The target is serine O-acetyltransferase from Francisella orientalis, an enzyme of cysteine biosynthesis; the sequence here may cover only one domain. The site lies on two short strands and the loops around them, and it offers both hydrophobic side chains and backbone groups available for hydrogen bonding.

Target sequence: MVIGETAVVGNYVSLYHGVTLRSSGNPKLRHTKRHPTVEDEVIIGAGTKILGNITIGKHCRVSPNSVLMESMEPYTTALPIQIKIVHQLTQKINSAM

The binder is a nanobody, numbered sequentially along its chain rather than by an antibody scheme.

Starting design: QVQLVESGGGSVQAGGSLRLSCAASGSTSSINLMAWFRQAPGKGREGVAVIYNGQPIYDAVKGRFTISQDNAKNTLYLQMNSLKPEDTAMYYCAADNREPTGFLFFSAKSMKYWGQGTQVTVSS

A model of the two together, with the target as the first chain:
Amino acid sequence: MVIGETAVVGNYVSLYHGVTLRSSGNPKLRHTKRHPTVEDEVIIGAGTKILGNITIGKHCRVSPNSVLMESMEPYTTALPIQIKIVHQLTQKINSAM
Amino acid sequence: QVQLVESGGGSVQAGGSLRLSCAASGSTSSINLMAWFRQAPGKGREGVAVIYNGQPIYDAVKGRFTISQDNAKNTLYLQMNSLKPEDTAMYYCAADNREPTGFLFFSAKSMKYWGQGTQVTVSS
Repeated sequence: MVIGETAVVGNYVSLYHGVTLRSSGNPKLRHTKRHPTVEDEVIIGAGTKILGNITIGKHCRVSPNSVLMESMEPYTTALPIQIKIVHQLTQKINSAM
Repeated sequence: QVQLVESGGGSVQAGGSLRLSCAASGSTSSINLMAWFRQAPGKGREGVAVIYNGQPIYDAVKGRFTISQDNAKNTLYLQMNSLKPEDTAMYYCAADNREPTGFLFFSAKSMKYWGQGTQVTVSS
């Protein structure tokens, strides 16, 4: 578990095994508030990386083994969406019409 | 422009089953996210099950409820088995059009279309 120096963690937060609260890595942000804020009663699933100066609102749930780089409104569940693979290897989309 | 109408609610004894239906009408061709929410007295509205592009992706009660759609995707179902008194709530159908790029963010405040609700009461 890695918690960056400017990260803020609220009360009753559950950070499962391998959770990381890190900056985005932008060198222009060095010496600033650059790590996540995790508000009260948030649950972050195992292995998830929360990156940048973003806020995870109270009562949010974040799925395990994910990379989250945007803020969440309170009472929100983040469900990872599997990227749909488009089989267009040898064809152009507009040629079939 | 989308209308959602729930049906199938009612009273049932603990251990029983109910099947909820939600008929969608209007400009439904753009709808790719549908969900069931519930609200018990004195509580907030919580997500129960979510289907995205025809695939169930969330189930708050782990195996007791099954979300599904018909082939035309105009009717959403919730099969509720092994009902318990704590399942007593108003059940709502909700729908939206989403184009997420890595996460689907799911909450009651984020859904665009709502039905009026159907009451489910489970007595002990």

All structures are computed, and each effect comes from comparing modelled interfaces rather than from measurement.

At the start, the binder's CDR3 runs along the target's T77 to I81, making backbone hydrogen bonds and resting side chains on the neighboring surface. CDR2 adds contacts with the target's L79. Each step makes one or more swaps in the binder and is compared with the running best, initially the starting design.

Step 1. G102, in the binder's CDR3, makes a backbone-to-backbone hydrogen bond with the target's I81. What does G102->I do?

Prediction: The variant ranks lower, and the model cannot place it on the target with confidence. Glycine allows backbone angles that isoleucine disfavors, so the loop may need that freedom, or may lack room for a side chain.

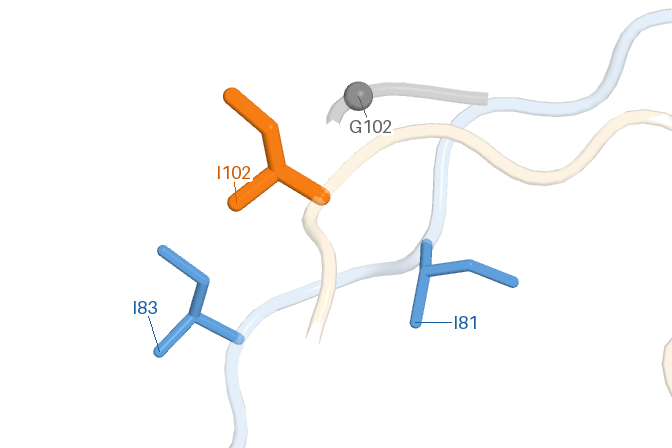
G102->I near the target's I81 and I83, with the old side chain in gray, the new one in orange and target residues in blue. Here and below, any dashes link polar atoms that lie close in one sampled model; only those that persist from model to model count as bonds in the text.

Step 2. Like G102, the binder's F106 in CDR3 bonds backbone to backbone, in its case with the target's T77. How does G102->S/F106->K fare?

Prediction: It is less likely to bind, by the model, and has no reliable pose. Even serine may constrain the loop, or lysine may suit the surface poorly; the two effects cannot be separated.

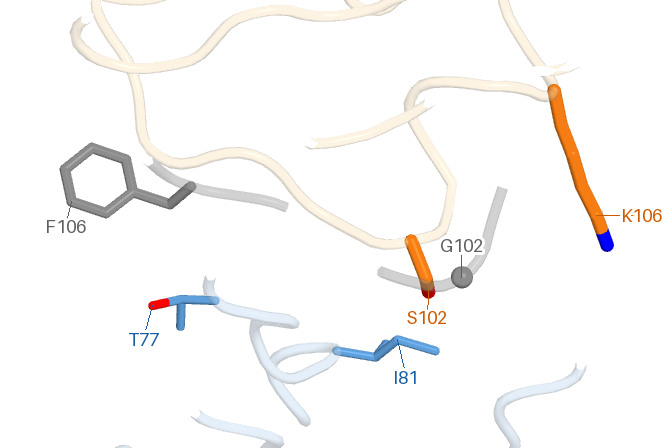
G102->S/F106->K, with the target's T77 and I81.

Step 3. The binder's I57, in CDR2, rests against the target's L79. What follows from I57->T/G102->V, which also replaces the glycine bonded to the target's I81?

Prediction: This is a poorer predicted binder, with an uncertain placement. Threonine offers less hydrophobic surface, but the loss of glycine is shared with the earlier steps and could be explanation enough. The starting design remains the running best.

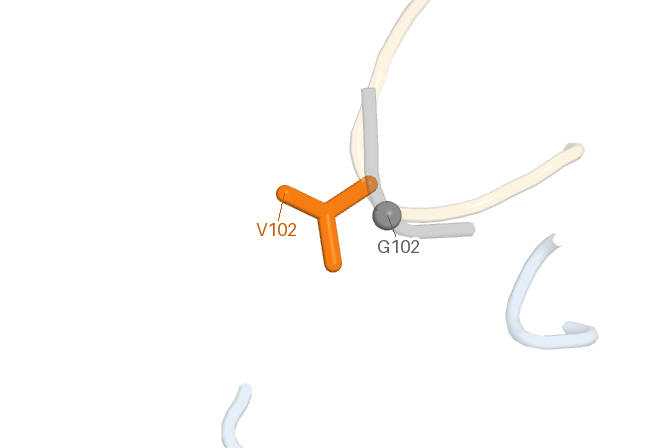
G102->V, with no target residue near enough to draw.

Step 4. F103, in the binder's CDR3, lies across the target's S66, L68, A78, L79 and P80. What happens with F103->L?

Prediction: The variant is expected to be a stronger binder and becomes the running best. Leucine keeps the contacts with the target's S66, L68 and P80 and gives up A78 and L79. A smaller side chain that is still hydrophobic may sit more easily beside the paired backbones, even though it touches less.

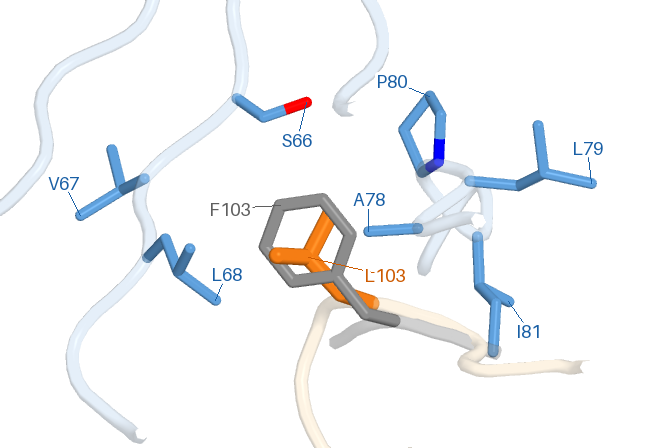
F103->L among the target's S66 to L68 and A78 to I81.

Step 5. What does I57->F do to the binder, where isoleucine leans on the target's L79?

Prediction: The ranking is about the same, and the swap is not kept. Phenylalanine still meets the target's L79. The binder's D59 gains a salt bridge with the target's R61 and a hydrogen bond to its T77, while the binder's Y58 loses touch with L79. These changes may offset one another.

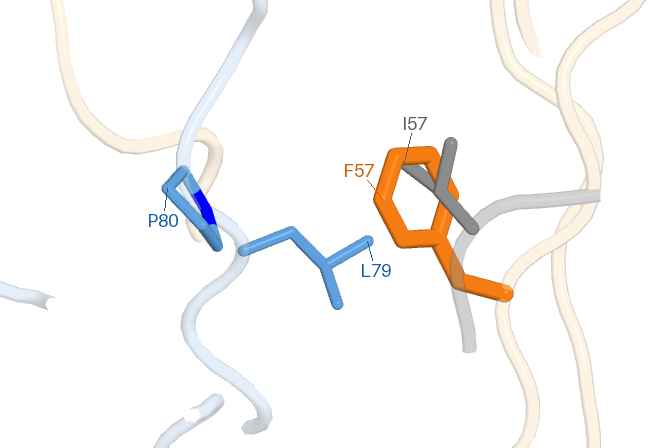
I57->F beside the target's L79 and P80, with the old binder overlaid on the new pose.

Step 6. The binder's F105, in CDR3, covers the target's L68, E70, M72, T76 and A78. What is the effect of F105->T?

Prediction: The design ranks lower and has no dependable pose. Threonine is short and partly polar, and probably cannot cover the broad, largely hydrophobic patch that the ring spans.

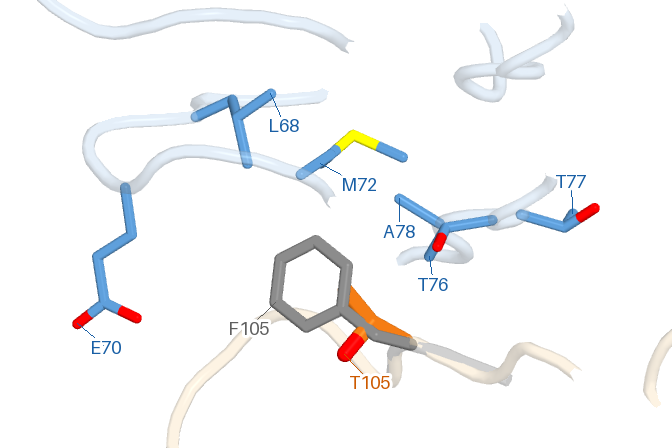
F105->T, with the target's L68, E70, M72 and T76 to A78.

Step 7. The binder's Y58, in CDR2, touches the target's L79. In the running best, F106 lies against the target's T77 and L79 as well as making its backbone bond. How does Y58->E/F106->Q compare?

Prediction: It is expected to be a much weaker binder, and the model finds no convincing placement. Both swaps put polar groups where rings covered the target's L79, a plausible cost, though neither can be blamed individually.

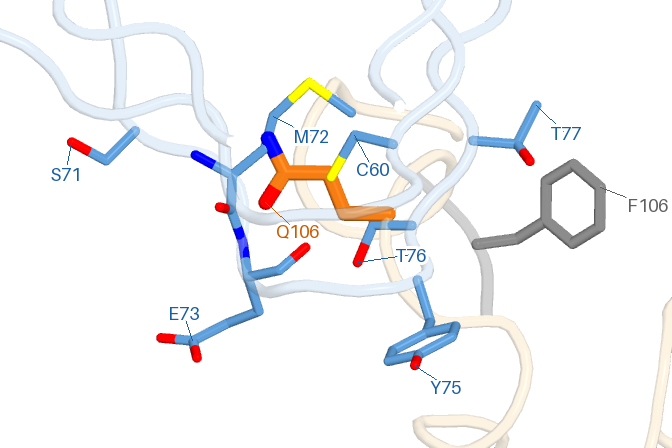
F106->Q overlaid on the earlier design's pose, with target residues including M72, Y75, T76 and T77.

Step 8. What about Y58->A alone, at the binder tyrosine that meets the target's L79?

Prediction: This is a poorer predicted binder, again with an unsettled pose. Alanine is nonpolar but probably too short to reach the leucine, suggesting that size matters here.

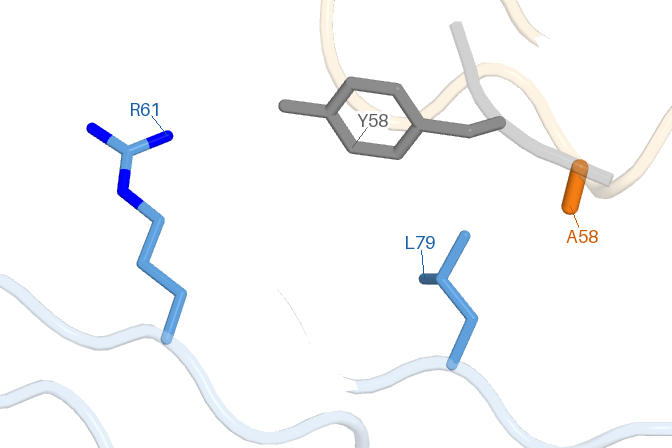
Y58->A overlaid on the earlier design's pose, with the target's R61 and L79.

Step 9. S107, in the binder's CDR3, sits against the target's T76. What does S107->D bring?

Prediction: The variant is far less likely to bind, by the model, and cannot be positioned reliably. Aspartate may be too large for the spot, or its charge may be unwelcome near the target's E70 and E73.

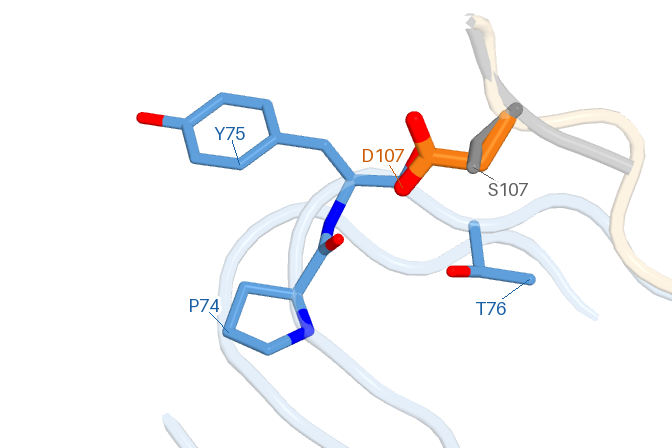
S107->D overlaid on the earlier design's pose, with the target's P74, Y75 and T76.

Step 10. The binder's L103 contacts the target's S66, L68 and P80. Next along CDR3, L104 bonds to the backbone of the target's L79 and touches its I81. How does L103->T/L104->M do?

Prediction: It ranks lower, with no trustworthy pose. Threonine may be too small and polar for its patch, and the more flexible methionine may fit less well than leucine. Either swap could be responsible.

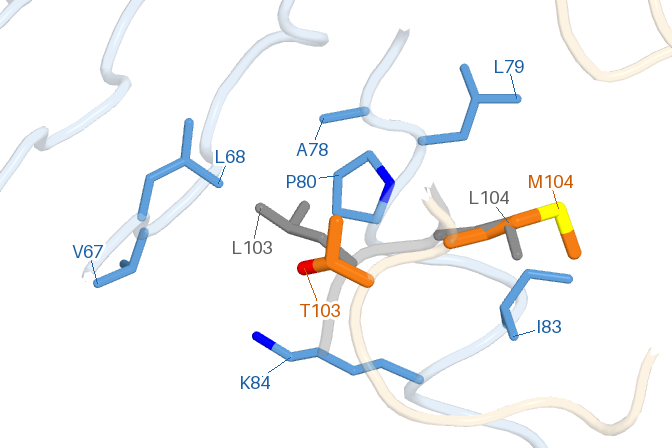
L103->T/L104->M, with target residues including L68, A78, L79 and P80.

Step 11. The binder's F105 spans the patch around the target's L68 and M72, and S107 meets the target's T76. What comes of F105->I/S107->V?

Prediction: The result is a far poorer predicted binder whose placement is uncertain. Isoleucine may lack the ring's reach, and valine may crowd the serine's spot. Both ideas fit steps 6 and 9, but this pairing isolates neither.

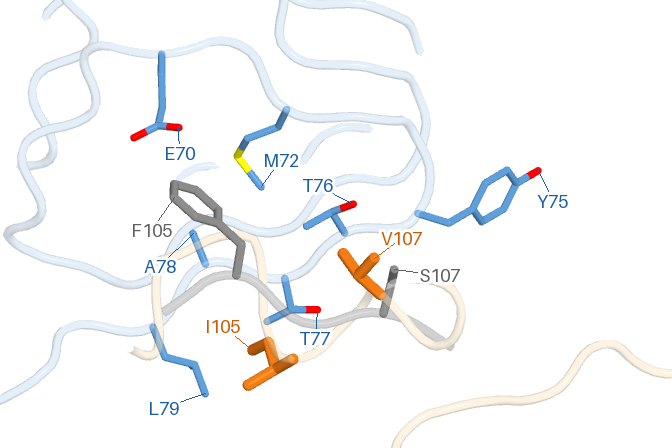
F105->I/S107->V overlaid on the earlier design's pose, with target residues including E70, M72, T76 and A78.

Step 12. The binder's F106 bonds to the backbone of the target's T77 and rests on T77 and L79. What does F106->L do?

Prediction: The design is expected to be a much stronger binder, and it takes over as the running best, now carrying F103->L/F106->L. Leucine keeps the backbone bond and the contact with the target's L79, but no longer presses on T77. The binder's L104 now lies against L79 too, and its framework G44 gains a backbone hydrogen bond to the target's Y75. Less bulk may let the nanobody settle closer while preserving hydrophobic cover.

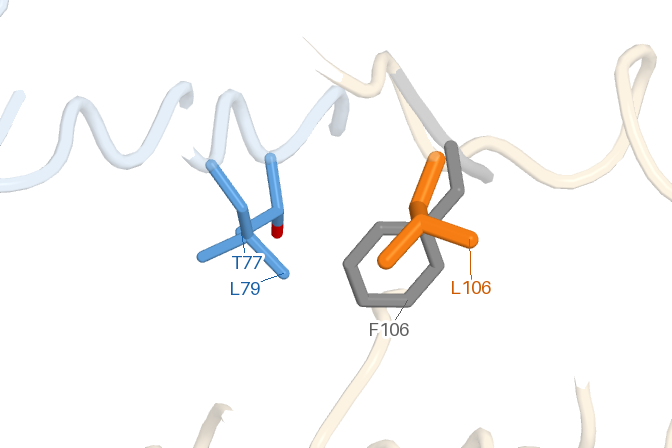
F106->L beside the target's T77 and L79.

Step 13. The binder's Y58 now touches the target's T77 and L79. What happens when Y58->F removes its hydroxyl?

Prediction: The ranking is essentially unchanged, so tyrosine stays. Phenylalanine makes the same contacts, although the binder's V50 and I57 lose theirs with the target's L79. The ring appears to matter more than the hydroxyl.

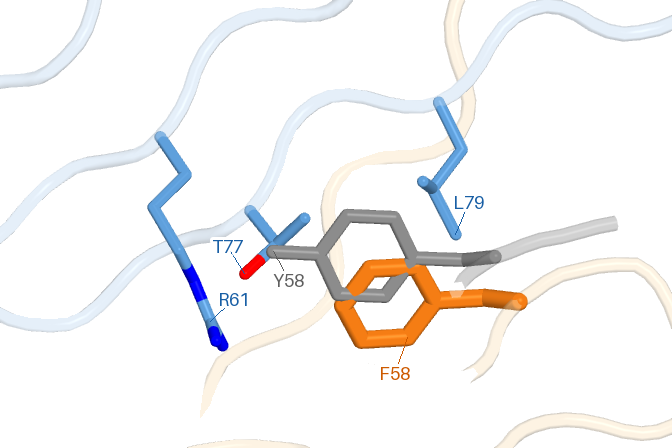
Y58->F, with the target's R61, T77 and L79.

Step 14. P100, in the binder's CDR3, lies against the target's I81. How does P100->E fare?

Prediction: It is about as likely to bind, by the model, and is not carried forward. Glutamate still touches the target's I81, perhaps through the nonpolar stem of its side chain, so proline's rigidity seems dispensable.

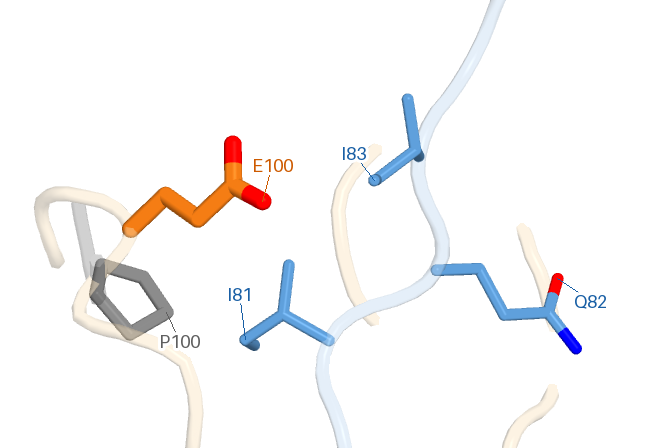
P100->E next to the target's I81, Q82 and I83.

Step 15. The binder's Y52, in CDR2, touches the target's I81, while S110, in CDR3, has no stable contact with the target. What is the effect of Y52->H/S110->K?

Prediction: This is a better predicted binder, and both swaps join the running best. Neither new residue holds a lasting contact. The binder's V50 also leaves the target's L79, and its L104 leaves the target's I81. The contacts do not explain the gain, and neither swap can be credited alone.

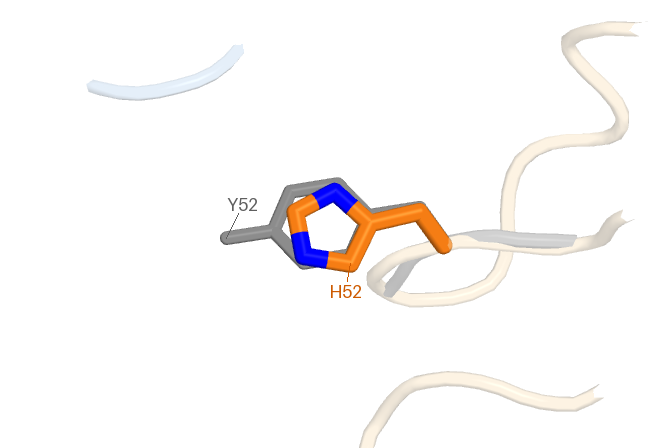
Y52->H with the old binder overlaid on the new pose and no target residue near enough to draw.

Step 16. N53, in the binder's CDR2, makes no consistent contact with the target. What does N53->G do?

Prediction: The variant ranks far lower. Glycine makes no consistent contact either; the binder's L106 gains contact with the target's L79, while its L103 loses the target's S66. These small shifts hardly account for the drop, though glycine might loosen CDR2.

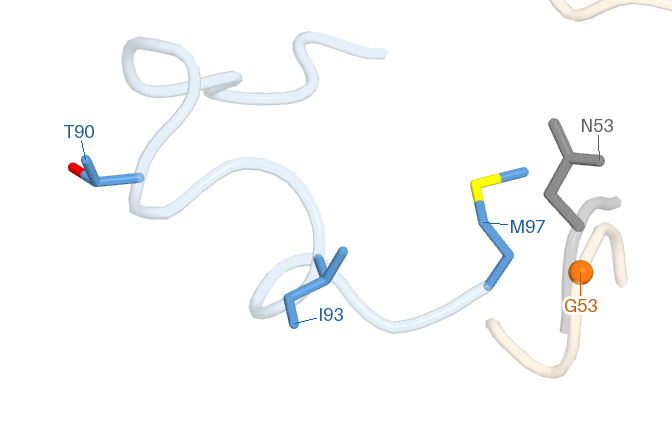
N53->G, with the target's T90, I93 and M97.

Step 17. The binder's N32, in CDR1, has no stable target contact, and Y58 rests on the target's T77 and L79. How does N32->Y/Y58->G compare?

Prediction: It is expected to be a weaker binder. The new tyrosine finds no lasting contact, and glycine only grazes the target's L79. The binder's framework E46 loses a hydrogen bond to the target's H59, although G102 regains its backbone bond with the target's I81 and L104 touches I81 again. Losing the ring is a likely cause, given step 8, but the swaps are not separated here.

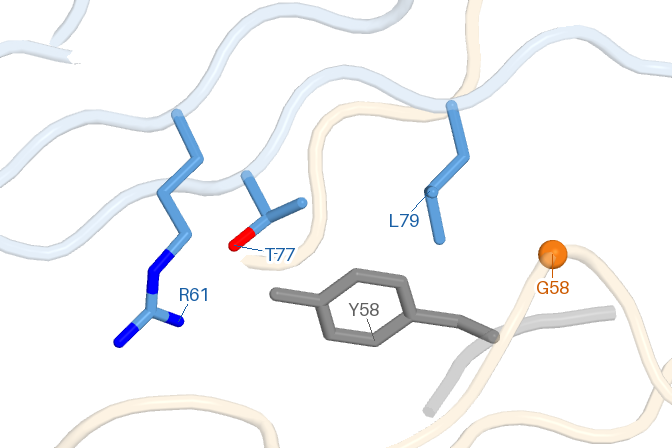
Y58->G, with the target's R61, T77 and L79.

The overall best is the design from step 15, carrying Y52->H/F103->L/F106->L/S110->K. It ranks far higher than the start, and its interface is modelled with confidence.

Final design: QVQLVESGGGSVQAGGSLRLSCAASGSTSSINLMAWFRQAPGKGREGVAVIHNGQPIYDAVKGRFTISQDNAKNTLYLQMNSLKPEDTAMYYCAADNREPTGLLFLSAKKMKYWGQGTQVTVSS

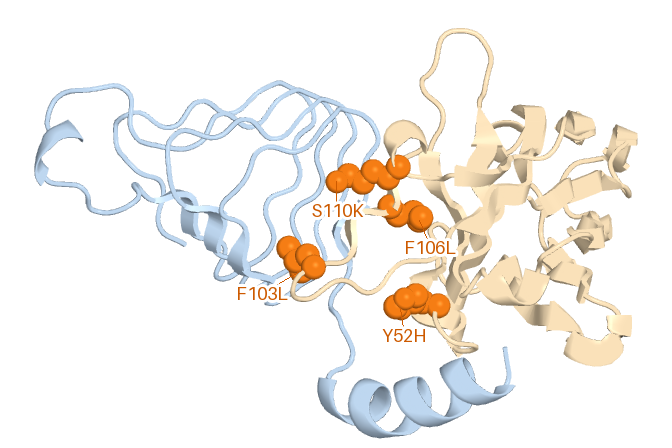
The whole final complex, with the target in pale blue, the binder in pale orange and side chains that differ from the start as orange spheres.

The predictions favor a binder whose CDR3 pairs with the target's strand, through backbone bonds from the binder's L104 to the target's L79 and from L106 to T77. Leucine is preferred over phenylalanine at binder positions 103 and 106. Position 105 does best with its aromatic ring over the target's L68, E70, M72, T76 and A78, and position 107 with a small serine against T76.

In CDR2, the model favors a ring at 58, tyrosine or phenylalanine, over the target's T77 and L79, with a hydrophobic residue at 57 beside it. Polar contacts complete the final interface: the binder's G44, E46 and K109 meet the target's Y75, H59 and E73, respectively. The binder's H52 and K110 are favored as a pair for unclear reasons, and position 100 tolerates glutamate.

The predictions argue against shrinking the binder's side chains at 58 or 105, or putting aspartate at 107. Polar replacements at 103 and 106 also fare poorly, though they are seen only alongside other swaps. The binder's G102 and N53 are best left in place, even though neither holds a steady contact in the final interface.